A tryptophan on a helix, next to a strand open to backbone pairing, was the most distinctive feature of this site on an ATP-binding protein from Streptomyces yangpuensis.

Target sequence: MPVSRQQRFPQARASVRAARQFAGDALAEWGVSERRDDIRLCVSELAANAVLHGVPEGREFCVRLSLDEGVLWIEVRDSGPGRPVAERVGPEAQRGRGLWLVTTLADEFHIRGEGVGKSARAGFKTLSG

Starting 71-residue minibinder: SMLAKDMTLSPIKEGDLVRVDIEIRVEGRVVQSSRQYVPLAEALRIRDEFLAELAESQRRAAEEQARLAAQ

Folding the sequences together gives this model.
Amino acid sequence: MPVSRQQRFPQARASVRAARQFAGDALAEWGVSERRDDIRLCVSELAANAVLHGVPEGREFCVRLSLDEGVLWIEVRDSGPGRPVAERVGPEAQRGRGLWLVTTLADEFHIRGEGVGKSARAGFKTLSG
Amino acid sequence: SMLAKDMTLSPIKEGDLVRVDIEIRVEGRVVQSSRQYVPLAEALRIRDEFLAELAESQRRAAEEQARLAAQ
Repeated sequence: MPVSRQQRFPQARASVRAARQFAGDALAEWGVSERRDDIRLCVSELAANAVLHGVPEGREFCVRLSLDEGVLWIEVRDSGPGRPVAERVGPEAQRGRGLWLVTTLADEFHIRGEGVGKSARAGFKTLSG
Repeated sequence: SMLAKDMTLSPIKEGDLVRVDIEIRVEGRVVQSSRQYVPLAEALRIRDEFLAELAESQRRAAEEQARLAAQ
């Protein structure tokens, strides 16, 4: 059966470490030991990208982890429901340097952009299936 | 008009290739789509180009939002 956990984080450097810890806790809860370090690293990189390029002051980003049919999914959304004027991509929008790592480590990587909203998803197949 | 851009990268075990899917929609309609099978290095270069174009698109959308909010 699918399971998921999600958490919102403020736009702050401390949130990157908090997101990595959140991922570790979810993986431990679900008994996922395979590729644990790679998954936690990808969460850190996606969270860092959201903090660096994402939401304006007072906004949050959301990290969701899910395990479905043996695939561990990470999703980071950097534009939750909120004020459209406050949803900006910074002037130094990166070419995704940390996203290089995610693409290399994950089995599948998705980027979706619509208007000012952006999400990134990475999938990891596990041994159980 | 609403512009959506999607990219998916899926490594293929055989041949050390990566499947790269790109889709662009305007107001919900697909106006451009492609699927390529390329070596990892090329897939990452395509991804970087896509991300740069997406960032530019989002910068323009944010500037338009700010301009409208100032009226």

All structures and binding outcomes here were computed, and none was measured. Initially, binder K5, M7 and L9 in the first strand paired through their backbones with target G113, I111 and F109, respectively. The binder's helix placed L44, R47 and D48 around target W100, and F50 and L51 against target I111. Each variant was made from and compared with the incumbent, the best design up to that point.

## L9R+F50N

Swapping in L9R+F50N left a far weaker predicted binder. Binder L9 had rested on target T103 and binder F50 on target I111, but the variant could not be placed reliably. Putting polar groups at hydrophobic contacts probably hurt, though the pair could not show which replacement mattered more.

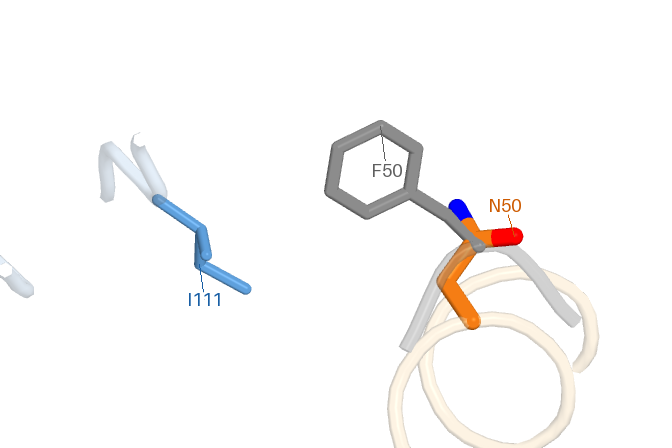
F50N is overlaid on the earlier pose near target I111, with the old side chain gray, the new one orange and the target blue. Here and below, any dashes link polar atoms that lie close in one sampled model; the text goes by what most predictions agree on, which may be fewer bonds.

## L9Q

My read on L9Q was a large predicted loss in affinity. Again, no dependable pose emerged. Glutamine could offer target F109 the same backbone hydrogen bonds, so the likely problem was losing leucine's nonpolar side chain against target T103.

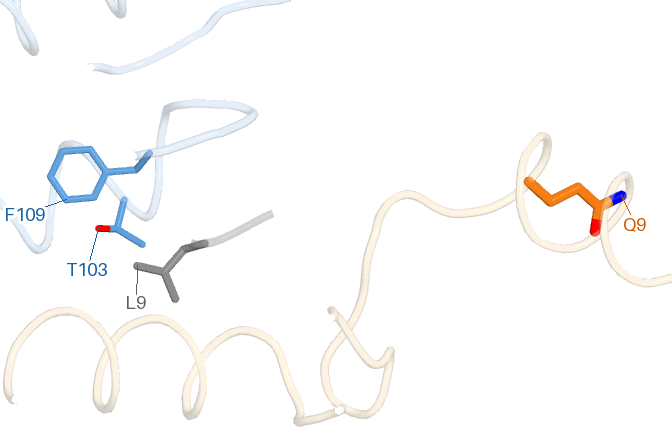
L9Q is overlaid on the earlier pose beside target T103 and F109.

## L44Y

Within the binder, L44Y decreased predicted affinity. Leucine had touched target W100 and T103, whereas tyrosine kept only W100, and binder R47 lost its hydrogen bond to the target L99 backbone. The bulky ring may have fitted poorly between the helices.

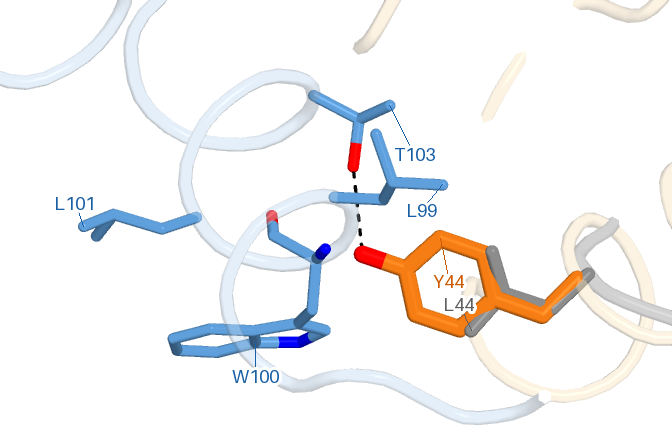
L44Y appears with target L99, W100, L101 and T103, the old binder overlaid on the new pose.

## D6G+R47L

For D6G+R47L, predicted binding was much higher, and this variant became the incumbent. Binder G6 gave up aspartate's salt bridge to target R112. Binder L47 stayed against target L99 but dropped arginine's W100 contact and its hydrogen bonds to L99 and T103.

Elsewhere, binder M7 gained a backbone hydrogen bond to target H110, and binder A61 met target G115. Leucine may have suited the nonpolar patch better than arginine, whose charge is costly to bury, but neither replacement was tested alone.

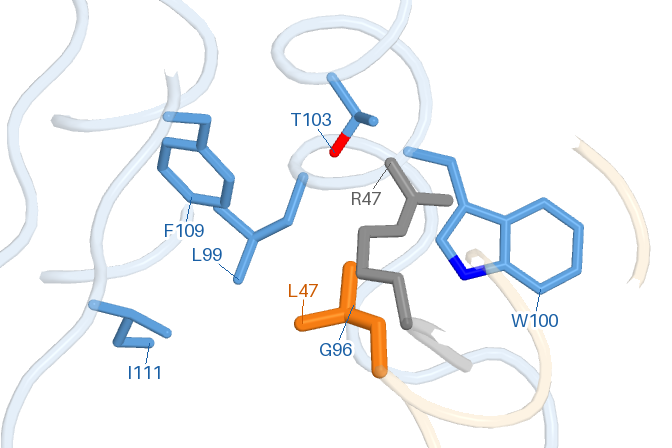
R47L is shown among target L99, W100, T103, F109 and I111.

## L3D

With L3D swapped in, the design ended up much weaker in the prediction. Binder L3, in a loop, had only grazed target G113, E114 and G115. Aspartate found no lasting contact, and its neighbors M2 and A4 both left target E114. Repulsion between the acidic side chains was a plausible cause.

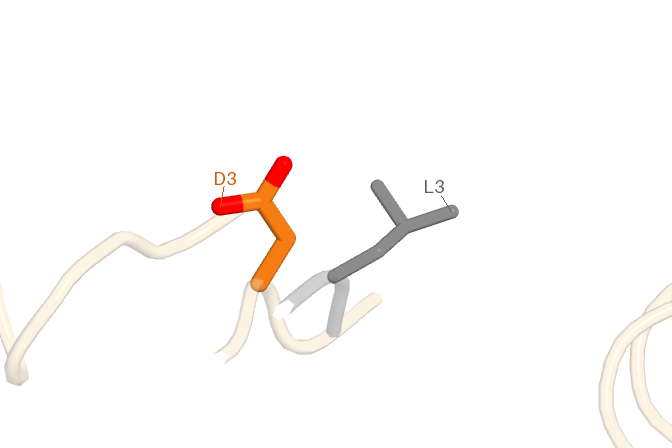
L3D is shown with the old binder overlaid on the new pose and no target residue near enough to draw.

## L9E

I read L9E as a steep drop in expected affinity. The model gave no trustworthy arrangement to replace leucine's contacts with target T103 and F109. Together with the arginine and glutamine variants, this suggested that binder position 9 needed a hydrophobic side chain.

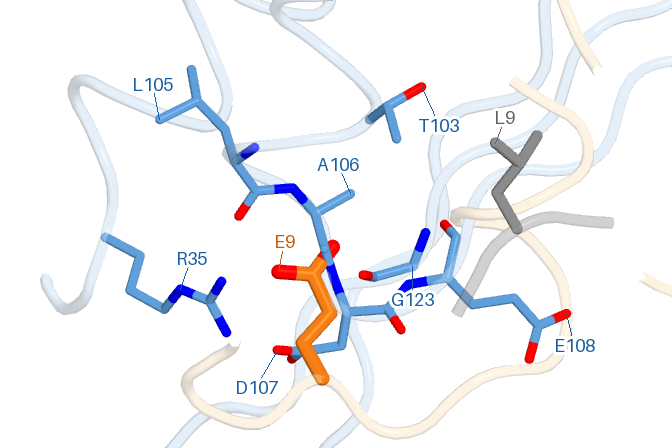
L9E is overlaid on the earlier pose near target T103, A106, D107 and E108.

## S10A

The S10A replacement sharply reduced the binder's computed affinity. Binder S10 had merely brushed target D107 and E108 from the first strand, yet the alanine variant had no reliable pose. Those faint contacts did not explain so large an effect.

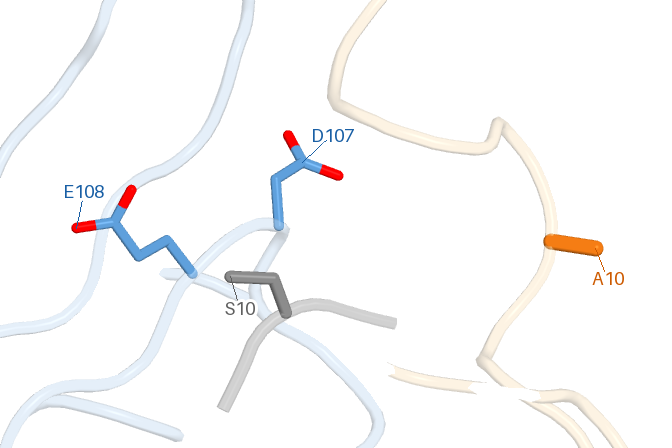
S10A is overlaid on the earlier pose beside target D107 and E108.

## S10K

For S10K, modelled binding was higher, and the replacement was carried forward. Lysine lay against target E108, which serine had scarcely reached, while binder T8 moved from target E108 to H110. A longer, positive side chain plausibly suited this acidic stretch, although no salt bridge appeared.

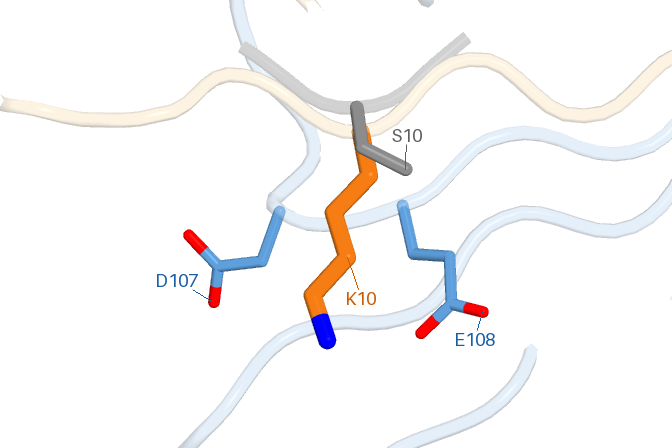
S10K is shown beside target D107 and E108.

## F50L

Putting in F50L made for a much weaker predicted binder. Phenylalanine had sat against target I111, and leucine hardly reached it. Binder D48 also lost its hold on target W100, and binder K10 left target E108. Hydrophobicity alone apparently was not enough, and the ring's size or shape may have helped seat the helix.

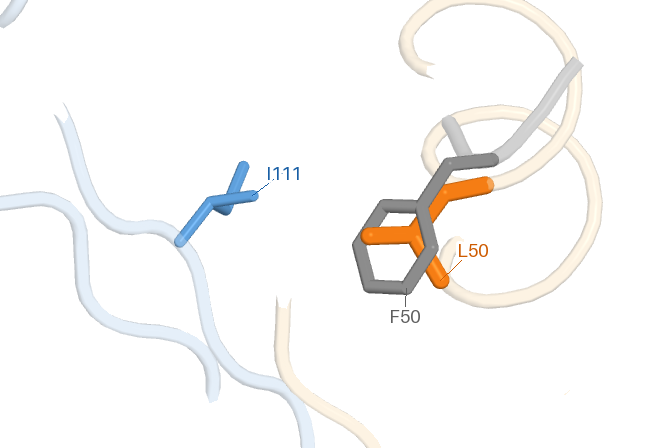
F50L is shown next to target I111.

## Q58F+Q65F

My reading of Q58F+Q65F was a loss in predicted affinity. Late in the binder's helix, Q58 had hydrogen-bonded to the backbone of target V116 and G117 and leaned on K118. F58 instead met target P84, V85 and V116, while binder position 65 stayed marginal. The new aromatic contacts seemed a poor trade, though either replacement could have been responsible.

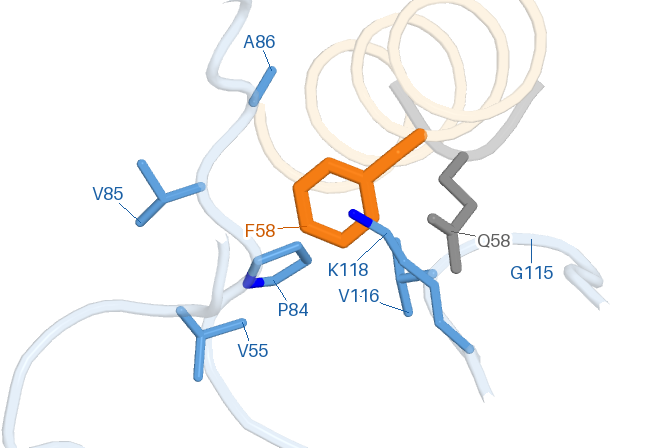
Q58F is shown with target P84, V85, V116 and K118.

## A4N+R59F

Within the binder, A4N+R59F lowered computed affinity. Loop position 4 exchanged contact with target E114 for a hydrogen bond to the G113 backbone. On the helix, F59 settled against target P84, where arginine had only skimmed V85, and binder A61 lost target G115. The lost contacts may have outweighed the new ones, but the replacements' effects could not be separated.

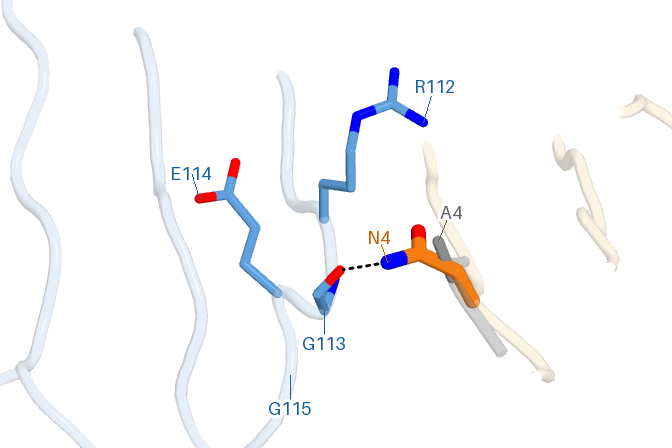
A4N is shown along target R112, G113, E114 and G115.

## G6I+Q58M

For G6I+Q58M, predicted binding was about steady, so the incumbent stayed. Binder I6 reached target R112, which glycine had hardly touched. Binder M58 kept the contact with target K118 but lost glutamine's hydrogen bonds. Either those bonds were dispensable or the isoleucine made up for them.

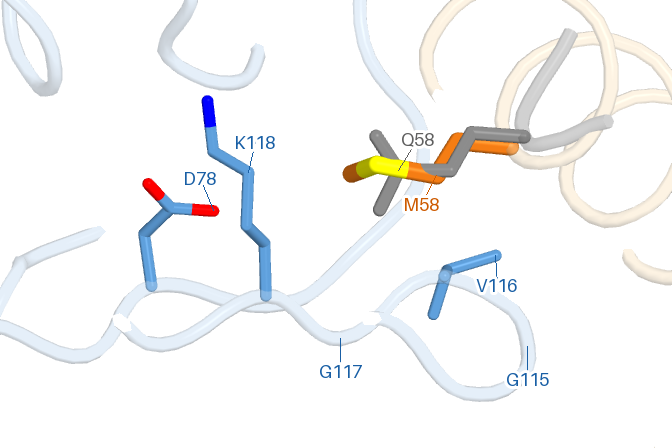
Q58M is shown near target V116, G117 and K118.

## D48E

With D48E swapped in, the design was predicted to bind much like the incumbent and was not kept. Aspartate had formed a salt bridge with target R97 and a hydrogen bond to W100. Glutamate lost both but still lay against W100, suggesting that these polar links added little net benefit.

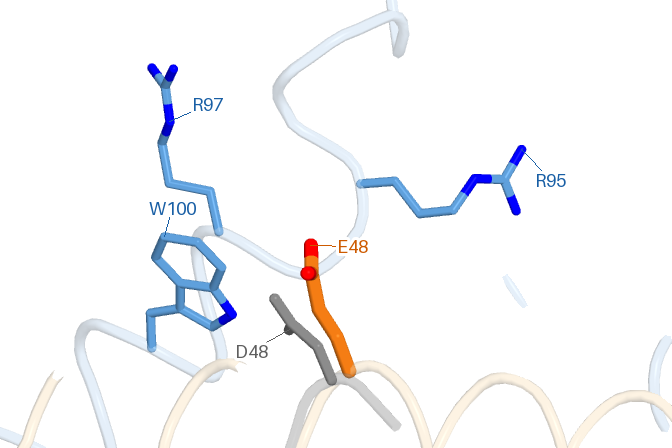
D48E is shown with target R95, R97 and W100.

## L51A

I read L51A as a large loss in modelled affinity. Binder L51 had spanned target L99 on the helix and I111 on the strand, and alanine held neither. Binder D48 and L40 also lost target W100 and T104, respectively. Shortening the side chain probably left a gap that loosened the surrounding interface.

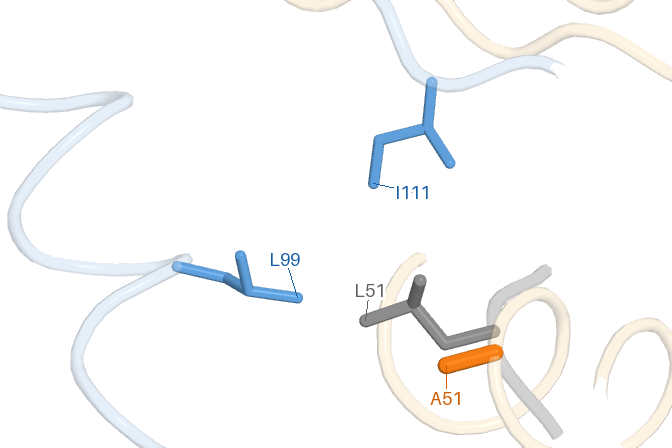
L51A is shown with target L99 and I111.

## P11L

The P11L replacement increased the binder's predicted affinity and joined the incumbent. Proline had only grazed target T103, A106 and D107. Leucine nestled against T103 and paired with the target F109 backbone, taking over the former role of binder L9.

The pose shifted, and the strand pairing slid by two residues: binder L9 now paired with target I111 and binder M7 with target G113, displacing binder K5. Proline has no backbone NH to donate, so removing it probably allowed this new register, while leucine supplied a nonpolar partner for T103.

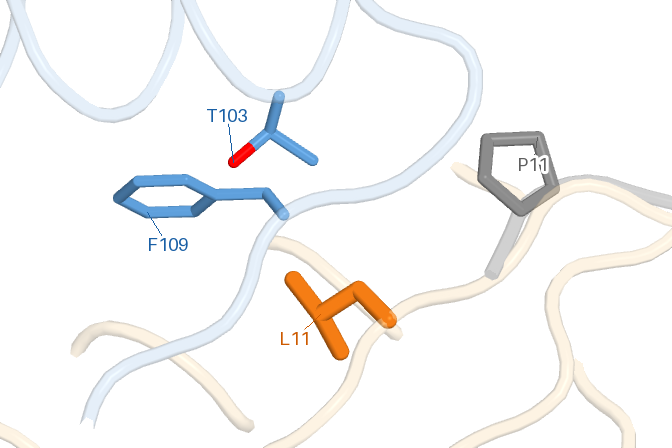
P11L appears with target T103 and F109, the old binder overlaid on the new pose.

## L44M

For L44M, computed binding was essentially level, and leucine stayed. Methionine kept target W100 but lost T103, as tyrosine had in the earlier pose. That suggested the T103 contact was not essential from this position, and that a flexible chain fitted more easily than a ring.

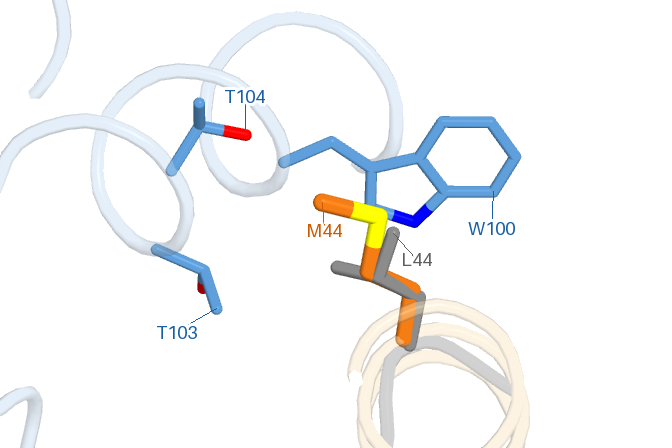
L44M is shown with target W100, T103 and T104.

## M7R

Swapping in M7R left predicted binding about where it was, and the incumbent stood. Both residues paired with target G113 through the backbone, which probably explained why such different side chains were tolerated.

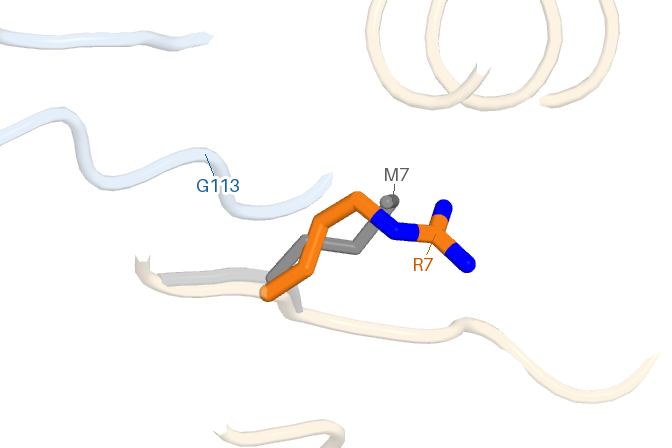
M7R is shown beside target G113.

## R25A+Q65M

My read on R25A+Q65M was no real difference in expected affinity, and neither replacement was kept. On the binder's second strand, R25 had made a salt bridge to target E114 and a hydrogen bond to the G113 backbone, but it also sat near the positive target R112. Alanine removed attraction and repulsion together, while binder M65 made firmer contact with target V116. These effects may have cancelled.

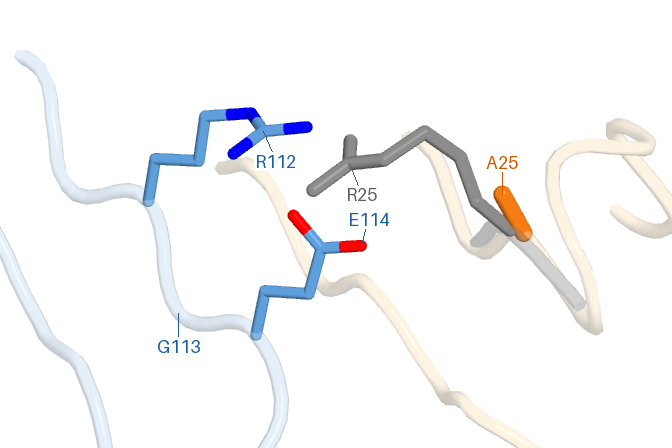
R25A is shown with target R112, G113 and E114.

## The resulting design

The best design carried D6G+S10K+P11L+R47L and was predicted to bind far better than the start, with a confidently modelled interface.

Final sequence: SMLAKGMTLKLIKEGDLVRVDIEIRVEGRVVQSSRQYVPLAEALRILDEFLAELAESQRRAAEEQARLAAQ

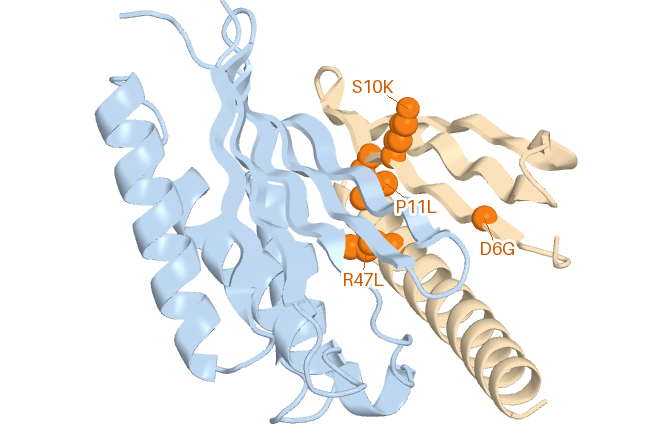
The final complex shows the target in pale blue and the binder in pale orange, with side chains changed from the start as orange spheres.

## What this target wanted

The predictions favored a binder strand paired along the target's strand, with no proline in the pairing stretch. In the final pose, binder M7, L9, L11 and K13 paired with target G113, I111, F109 and D107. Leucine was favored facing target T103, first from binder position 9 and later from 11. Lysine was preferred at position 10, where it met target E108 before the shift and H110 afterward, while position 7 accepted methionine or arginine.

On the binder's helix, the models favored hydrophobic cover for target L99, W100, F109 and I111: leucine or methionine at 44, phenylalanine at 50 and leucine at 51. Leucine at 47 belonged to this patch too, though its gain came jointly with D6G. Either acidic residue served at 48 against target W100, and the tolerated residues at 58 kept contact with target K118.

The predictions argued against polar or charged replacements for the strand leucine facing target T103, alanine at binder position 10, an acid in the loop near target E114, tyrosine at 44, and smaller side chains at 50 or 51. Variants with added phenylalanines late in the binder's helix were also disfavored.